Engineer: How does an antibody grip a surface where oily methionines and isoleucines lie among glutamates and lysines? That is the problem posed by this bacterial lipoyl-binding domain-containing protein.

The target sequence is: MPEEIKAHITGVVFQITAQPGDAVKAGDPVIVLESMKMEIPVEAPRAGSVREIRVQAGQTVQEGDTVAVLD

The starting antibody Fv is: VH: QVQLVQSGAEVKKPGASVKLSCKASGFNFRKSIMSWVRQAPGQGLEWMGEIDLKRDETNYAQKFQGRVTITADTSTSTAYMELSSLRSEDTAVYYCARSSGLVRFRGTGKSMTVLASWGQGTLVTVSS VL: DIQMTQSPSSLSASVGDKVTITCHASQGVDMLVAWYQQKPGKAPKPLIYAMFILMSGVPSRFSGGGSGADYTLTISSLQPEDFATYYCQQHYDDTYTFGQGTKVEIK

The two are predicted to dock like this:
């Protein structure tokens, strides 16, 4: 079942670390956010395949925004 | 469904060694960092060391240097901790834990992980 | 080693009270501090990491603060299920160091 991966903090997208089609497991980073001078990974909540990445490097996101979709 | 399932309770005499196991599932064990933390009765938490499986490196708390060995078997997704030359003060509950959430502070380049998932604990009793 | 000193060692409070626990590091640790809750007979549970980030499923009444060497955990409105021992922890150097713990008792 598709699952939305959401930013757990407000921040700026620093890096995208996964691509559509990648296999991931729980804890694998999908993107890295910057906030409070920290680089903070947003991690896959479970094993699955990355369906899409909905953000770009440099983009501002709010807590709760969907950053990726996991199959 | 991250799970860490630890081996059962042990009773040991002073001078012996103990080797505990921690079976992992639900995450990428081969790229993980696994820690061991102990807690003596009525006392606080004490980090013993870790194994970084991606880098194949171990790091131990200074207090345990020379007595602790942390290993892993990636084929069974199992981490191990061996503590030698046991003494009565080594009586404790021993936990394994998975590190996650690698956060890097840009100013100094220092980083942290959090002990995100914990096993159920294994009581080791050392008595003469 | 970086020493982490919590205060108070214990406290009693009423349901609904604001509770603040402090943690002093022997040197600055760049907000690389986590907080854990432990109930009797159970493994510790992480609450907060990197000073301010709540773990998934942690109620919003928990918050972290601080910078440099001084950090806080705040429970804005204490609930009966918050009876536990709380630990701060740094991971600024190559090792983890825990504070000695703060026992919170609810009247």
């Amino acid at each position: 079942m598709p699952e939305e991966i959401k930013a757990h903090i407000t921040g700026v997208v620093f890096q995208i670390t996964a691509q559509p089609g990648d296999a991931v497991k729980a804890g694998d980073p999908v993107i890295v956010l910057e906030s409070m001078k920290m680089e903070i990974p947003v991690e896959a909540p479970r094993a699955g395949s990355v369906r899409e990445i909905r953000v770009q490097a440099g983009q501002t996101v709010q807590e709760g925004d969907t950053v990726a979709v996991l199959d | 469904q991250v799970q860490l399932v630890q081996s059962g309770a042990e009773v040991k005499k002073p001078g012996a060694s103990v080797k505990l196991s921690c079976k992992a599932s639900g995450f990428n064990f081969r790229k993980s960092i696994m820690s061991w933390v102990r807690q003596a009765p009525g006392q606080g938490l004490e980090w013993m060391g870790e194994i970084d499986l991606k880098r194949d490196e171990t790091n131990y708390a200074q207090k345990f240097q020379g007595r602790v060995t942390i290993t892993a078997d990636t084929s069974t997704s199992t981490a191990y901790m061996e503590l030698s030359s046991l003494r009565s003060e080594d009586t404790a509950v021993y936990y394994c834990a998975r590190s996650s959430g690698l956060v890097r502070f840009r100013g100094t380049g220092k980083s942290m992980t959090v002990l995100a998932s914990w096993g159920q604990g294994t009581l080791v009793t050392v008595s003469s | 080693d970086i020493q982490m000193t919590q205060s108070p060692s214990s406290l009693s409070a009423s349901v609904g009270d604001k509770v603040t626990i402090t943690c002093h590091a022997s040197q600055g640790v760049d907000m690389l501090v986590a907080w854990y809750q432990q109930k009797p007979g159970k493994a510790p549970k992480p609450l907060i990491y990197a000073m301010f980030i709540l773990m998934s499923g942690v109620p919003s009444r928990f918050s972290g603060g601080g910078s440099g060497a001084d950090y806080t955990l705040t429970i804005s409105s204490l609930q009966p299920e918050d009876f536990a021992t709380y630990y701060c922890q740094q991971h600024y150097d190559d090792t983890y160091t825990f504070g000695q713990g703060t026992k919170v008792e609810i009247k």

Analyst: It has to cover the oily groups while giving buried charges a partner. The structures and effects we discuss all come from calculations on the interface, with no experimental measurement. Numbering runs sequentially along each chain, and antibody residues are labelled heavy or light.

In the starting model, heavy CDR-H3 runs along the target strand bearing Met38, Glu39 and Ile40, while light CDR-L2 covers target Ile9, Met36, Met38 and Ile40.

Engineer: What does heavy R106W + light A50W do in the first round?

Analyst: It is predicted to destabilize the complex severely. Heavy Arg106, in CDR-H3, forms salt bridges with target Glu34 and Glu39 and a backbone hydrogen bond with Lys37. Light Ala50, in CDR-L2, rests against target Met38. The mutant has no reliable placement, so crowding by tryptophan is only a guess.

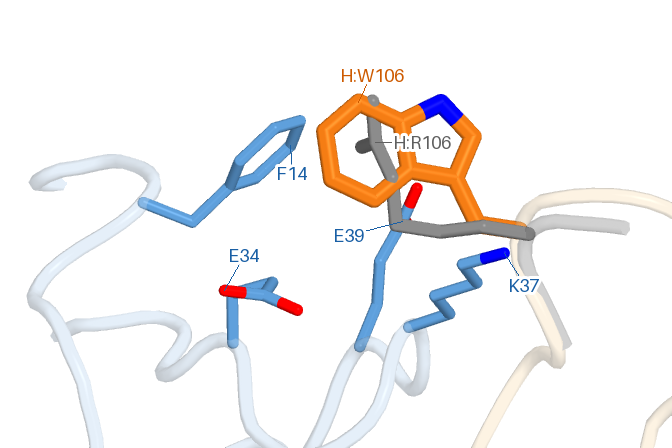
Heavy R106W near target Glu34, Lys37 and Glu39, with the old side chain gray, the new one orange and the target blue. Each close-up shows one of several predicted models, with close polar atoms joined by dashes; a bond that most other predictions lack is treated as absent in the text.

Engineer: What about heavy V103L + heavy R104L, both in CDR-H3?

Analyst: That ranks far worse than the start. Heavy Leu103 touches target Met38 and Ile40 just as valine does. Heavy Leu104 keeps the backbone hydrogen bond to target Glu39 but cannot replace arginine's salt bridge to it, and light Phe52 loses target Ile40. The missing charge is a plausible cause, though it isn't isolated.

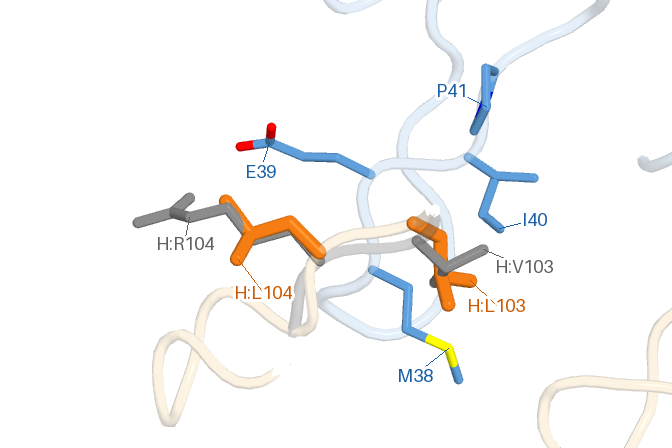
Heavy V103L + heavy R104L beside target Met38, Glu39 and Ile40.

Engineer: And heavy V103F + light F52W?

Analyst: The modelled interaction gets weaker. Heavy Phe103 still meets target Met38 and Ile40. In CDR-L2, light Trp52 keeps target Met36 and Met38 but trades Ile40 for Ser35. Larger rings may simply fit this patch less well.

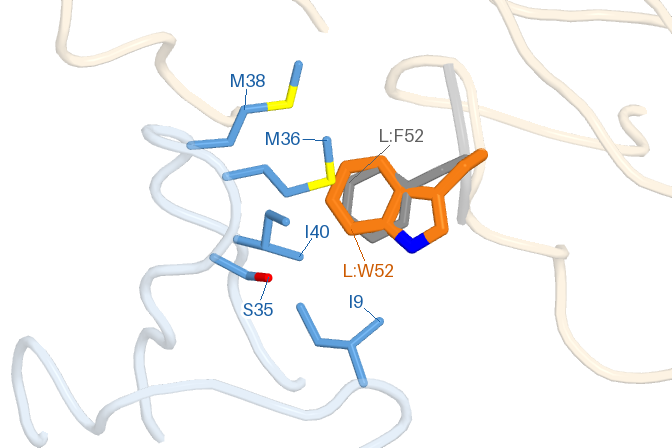
Light F52W with target Ser35, Met36, Met38 and Ile40.

Engineer: How does heavy R106E + light A50W fare?

Analyst: The calculation strongly disfavors it, and again finds no dependable binding geometry. Glutamate would put negative charge where arginine pairs with target Glu34 and Glu39. But light A50W is shared with the first round, so bulk beside target Met38 could account for both results.

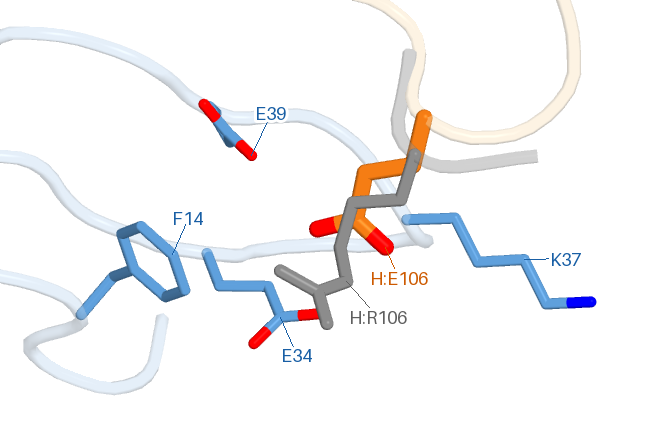
Heavy R106E near target Glu34, Lys37 and Glu39.

Engineer: What happens with heavy L102P + heavy G107D?

Analyst: This CDR-H3 pair is predicted to stabilize the complex, and it becomes the best design so far. Heavy Gly107 has no lasting target contact, whereas aspartate there forms a salt bridge with target Lys37. Heavy Pro102 only grazes target Glu39 and Pro41, much like leucine, but may stiffen the loop. Either could help, even though light Phe52 loses target Ile40.

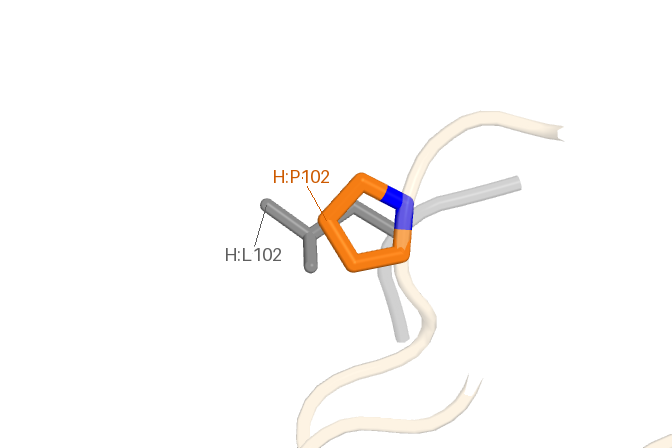
Heavy L102P, with no target residue near enough to be drawn.

Engineer: On that new base, what about heavy F27S + heavy R104E?

Analyst: It is predicted to be highly deleterious, with no trustworthy model of the complex. Before the change, heavy Phe27 in CDR-H1 leans on target Ala26, and heavy Arg104 pairs with target Glu39. A glutamate facing Glu39 should repel it, and removing the ring may unsettle CDR-H1.

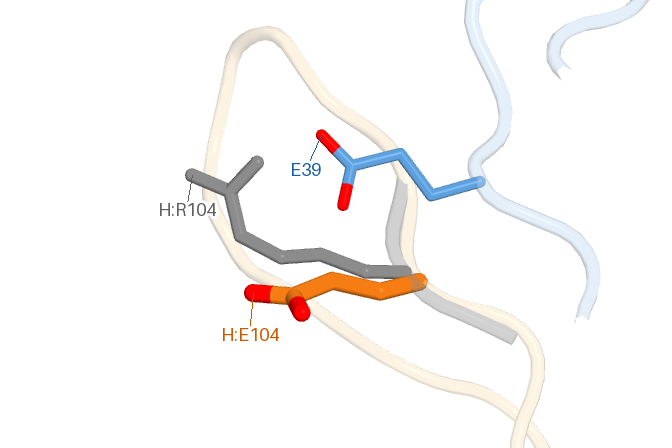
Heavy R104E beside target Glu39.

Engineer: And heavy R104H + light I53F?

Analyst: That ranks far below the best design so far. Heavy His104, probably uncharged, retains the backbone bond to target Glu39 without the salt bridge. Light Phe53, in CDR-L2, keeps isoleucine's contacts with target Ile9 and Ile40 and adds Ser35, Met36 and Met38. Light Tyr49 gains target Ile40, while light Phe52 loses Ile9. Wider contact doesn't rescue this combination.

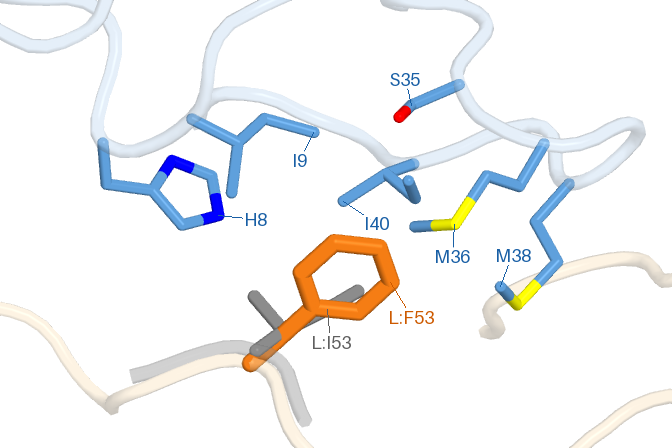
Light I53F among target Ile9, Ser35, Met36, Met38 and Ile40.

Engineer: What comes of heavy G26T + heavy R106Y?

Analyst: The calculation disfavors it. In CDR-H1, heavy Thr26 makes a backbone hydrogen bond to target Ala26, which glycine only brushes. Heavy Tyr106 keeps the backbone bond to target Lys37 and hydrogen-bonds to Glu39, and light Ile53 gains target Met38. The salt bridges to target Glu34 and Glu39 are gone, however, and a neutral ring may suit that acidic spot less well.

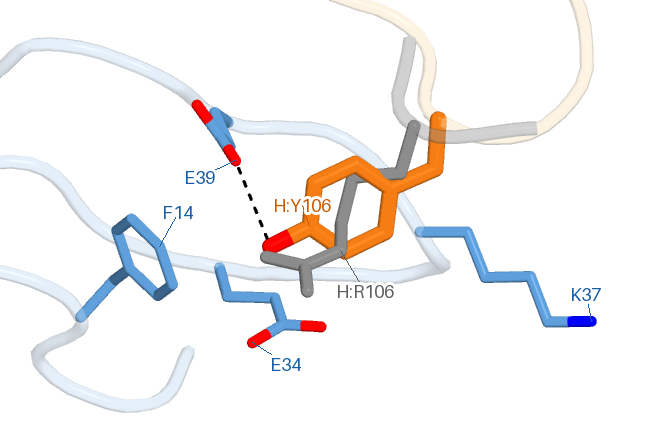
Heavy R106Y near target Phe14, Glu34, Lys37 and Glu39.

Engineer: How about heavy G101P + light Y96I?

Analyst: The modelled interaction gets much stronger, making this the best design so far. In CDR-H3, heavy Gly101 offers a backbone hydrogen bond to target Glu43. Proline gives that up and nestles against target Pro29, Pro41 and Glu43, while light Met51 gains target Met36. Light position 96, in CDR-L3, has no persistent target contact before or after. A rigid, snug proline is the likelier explanation, but the two mutations aren't separated.

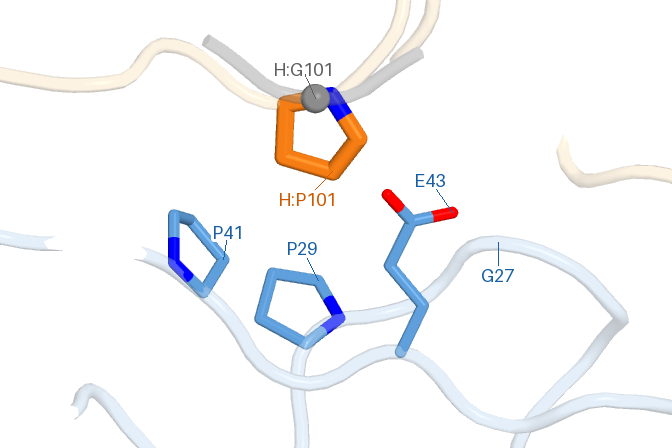
Heavy G101P with target Pro29, Pro41 and Glu43.

Engineer: Building on that, what does heavy S99G + light L32M do?

Analyst: It is predicted to be beneficial and is carried forward, though the contacts don't show why. Heavy position 99, in CDR-H3, stays clear of the target, and light position 32, in CDR-L1, gives up a faint touch on target Met38. Heavy Phe105 also loses target Lys37, and light Met51 loses target Met36.

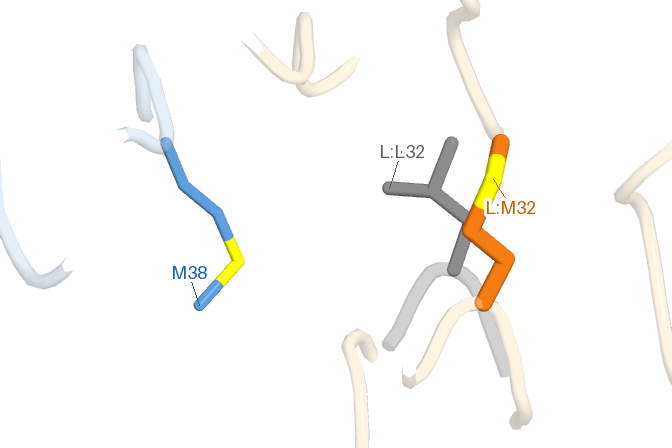
Light L32M near target Met38.

Engineer: And heavy S100N + heavy R106P, within CDR-H3?

Analyst: That is predicted to be neutral, so it isn't kept. Heavy Asn100 skims target Glu43 as serine does. Heavy Pro106 touches only target Glu39, giving up the salt bridges and the backbone bond to Lys37. Those bonds therefore look dispensable in this setting, perhaps because proline compensates by fixing the loop's shape.

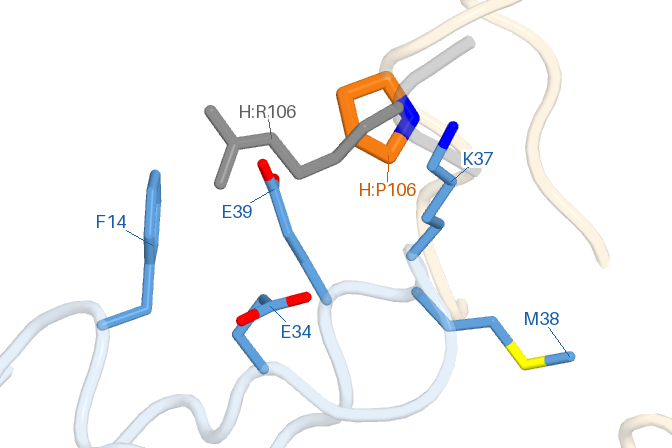
Heavy R106P near target Glu34, Lys37, Met38 and Glu39.

Engineer: What about heavy G26N + heavy D107N?

Analyst: It ranks about level, and the best design so far stands. Heavy Asn26, like glycine, hardly reaches target Lys25 and Ala26. Heavy Asn107 reduces the salt bridge with target Lys37 to a glancing contact, and heavy Val103 loses target Ile40. This cautions against crediting that bridge alone for the earlier gain.

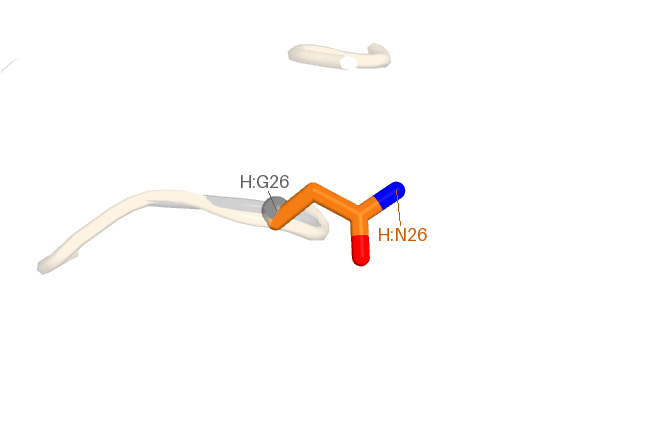
Heavy G26N, with no target residue within drawing range.

Engineer: How does heavy R106Y + light Y49K compare?

Analyst: It is predicted to destabilize the complex. Heavy Tyr106 again lies against target Glu34, Lys37 and Glu39 and keeps the backbone bond, without arginine's salt bridges. In the light framework, Lys49 exchanges tyrosine's hydrogen bond to target His8 for a salt bridge with Glu43. Heavy Tyr106 has now ranked worse with two different partners, which casts suspicion on it.

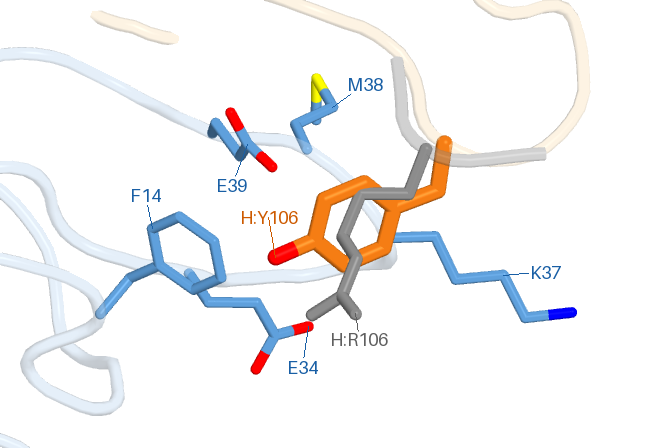
Heavy R106Y alongside target Glu34, Lys37, Met38 and Glu39.

Engineer: And heavy R104W + light I53Y?

Analyst: The modelled interaction gets much weaker. Heavy Trp104 keeps its backbone bond and side-chain contact with target Glu39, but has no charge to pair with it. Light Tyr53 retains target Ile9 and Ile40, adds Met38 and hydrogen-bonds to Ser35, while heavy Arg106 loses some contact with target Glu39. Every replacement of heavy Arg104 accompanies a large drop, which suggests its charge matters, although it never changes alone.

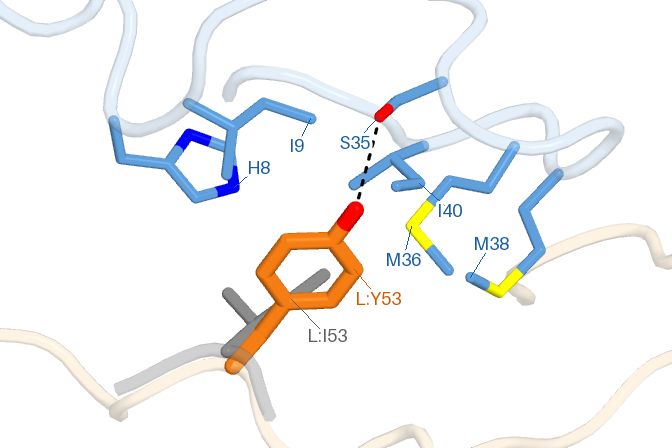
Light I53Y with target Ile9, Ser35, Met38 and Ile40.

Engineer: What does heavy F27E + heavy N28D do in CDR-H1?

Analyst: It is heavily disfavored by the calculation, and the contacts explain little. Heavy position 27 only skirts target Lys25 and Ala26 either way. Heavy Asn28 brushes target Lys25 and Asp28, and aspartate only Lys25. Both replacements of heavy Phe27 come with large losses, so its ring may support the loop. Added negative charge could also be unwelcome on this acidic target.

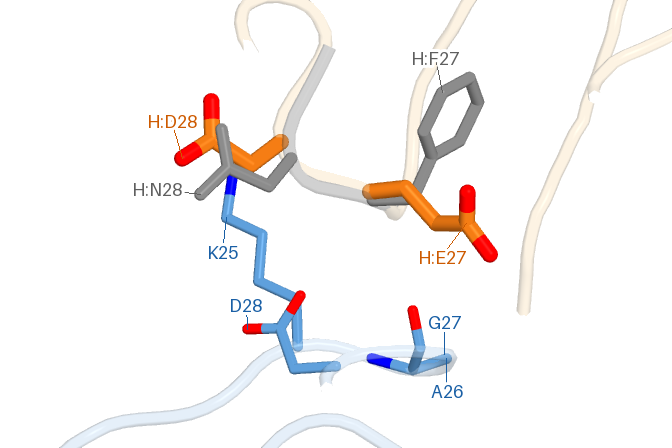
Heavy F27E + heavy N28D near target Lys25, Ala26 and Asp28.

Engineer: Which design comes out best overall?

Analyst: The one from round ten, combining heavy S99G + G101P + L102P + G107D with light L32M + Y96I. It ranks far better than the start, and its interface is predicted with confidence.

Its sequence is: VH: QVQLVQSGAEVKKPGASVKLSCKASGFNFRKSIMSWVRQAPGQGLEWMGEIDLKRDETNYAQKFQGRVTITADTSTSTAYMELSSLRSEDTAVYYCARGSPPVRFRDTGKSMTVLASWGQGTLVTVSS VL: DIQMTQSPSSLSASVGDKVTITCHASQGVDMMVAWYQQKPGKAPKPLIYAMFILMSGVPSRFSGGGSGADYTLTISSLQPEDFATYYCQQHYDDTITFGQGTKVEIK

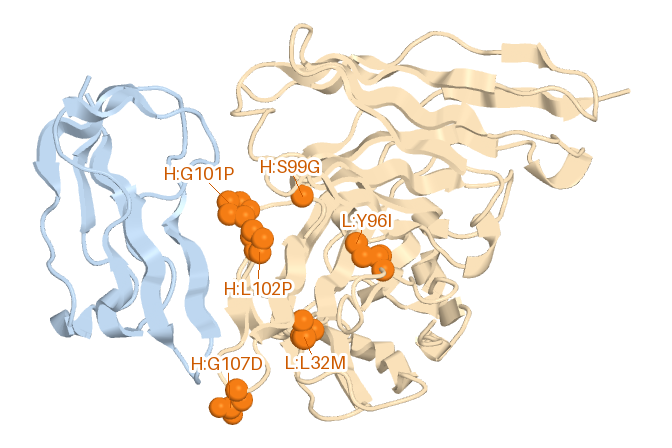
The final complex, with the target pale blue, the antibody pale orange and side chains that differ from the start as orange spheres.

Engineer: So what does this target want from a binder?

Analyst: The predictions favor a CDR-H3 that follows the target's strand, with heavy Arg104 meeting Glu39 through both backbone and charge, and heavy Pro101 seated against target Pro29 and Pro41. Heavy Arg106 suits target Glu34 and Glu39, and heavy Asp107 suits Lys37, though proline and asparagine respectively appear tolerable.

Over target Ile9, Met36, Met38 and Ile40, they favor the existing hydrophobic cover of heavy Val103 and Phe105 and light Met31, Phe52 and Ile53, with light Tyr49 bonding to target His8.

They argue against replacing heavy Arg104 or Phe27, putting aromatics or glutamate at heavy 106, and enlarging heavy 103 or light 50, 52 and 53. Since every round changes two residues, these preferences remain inferences.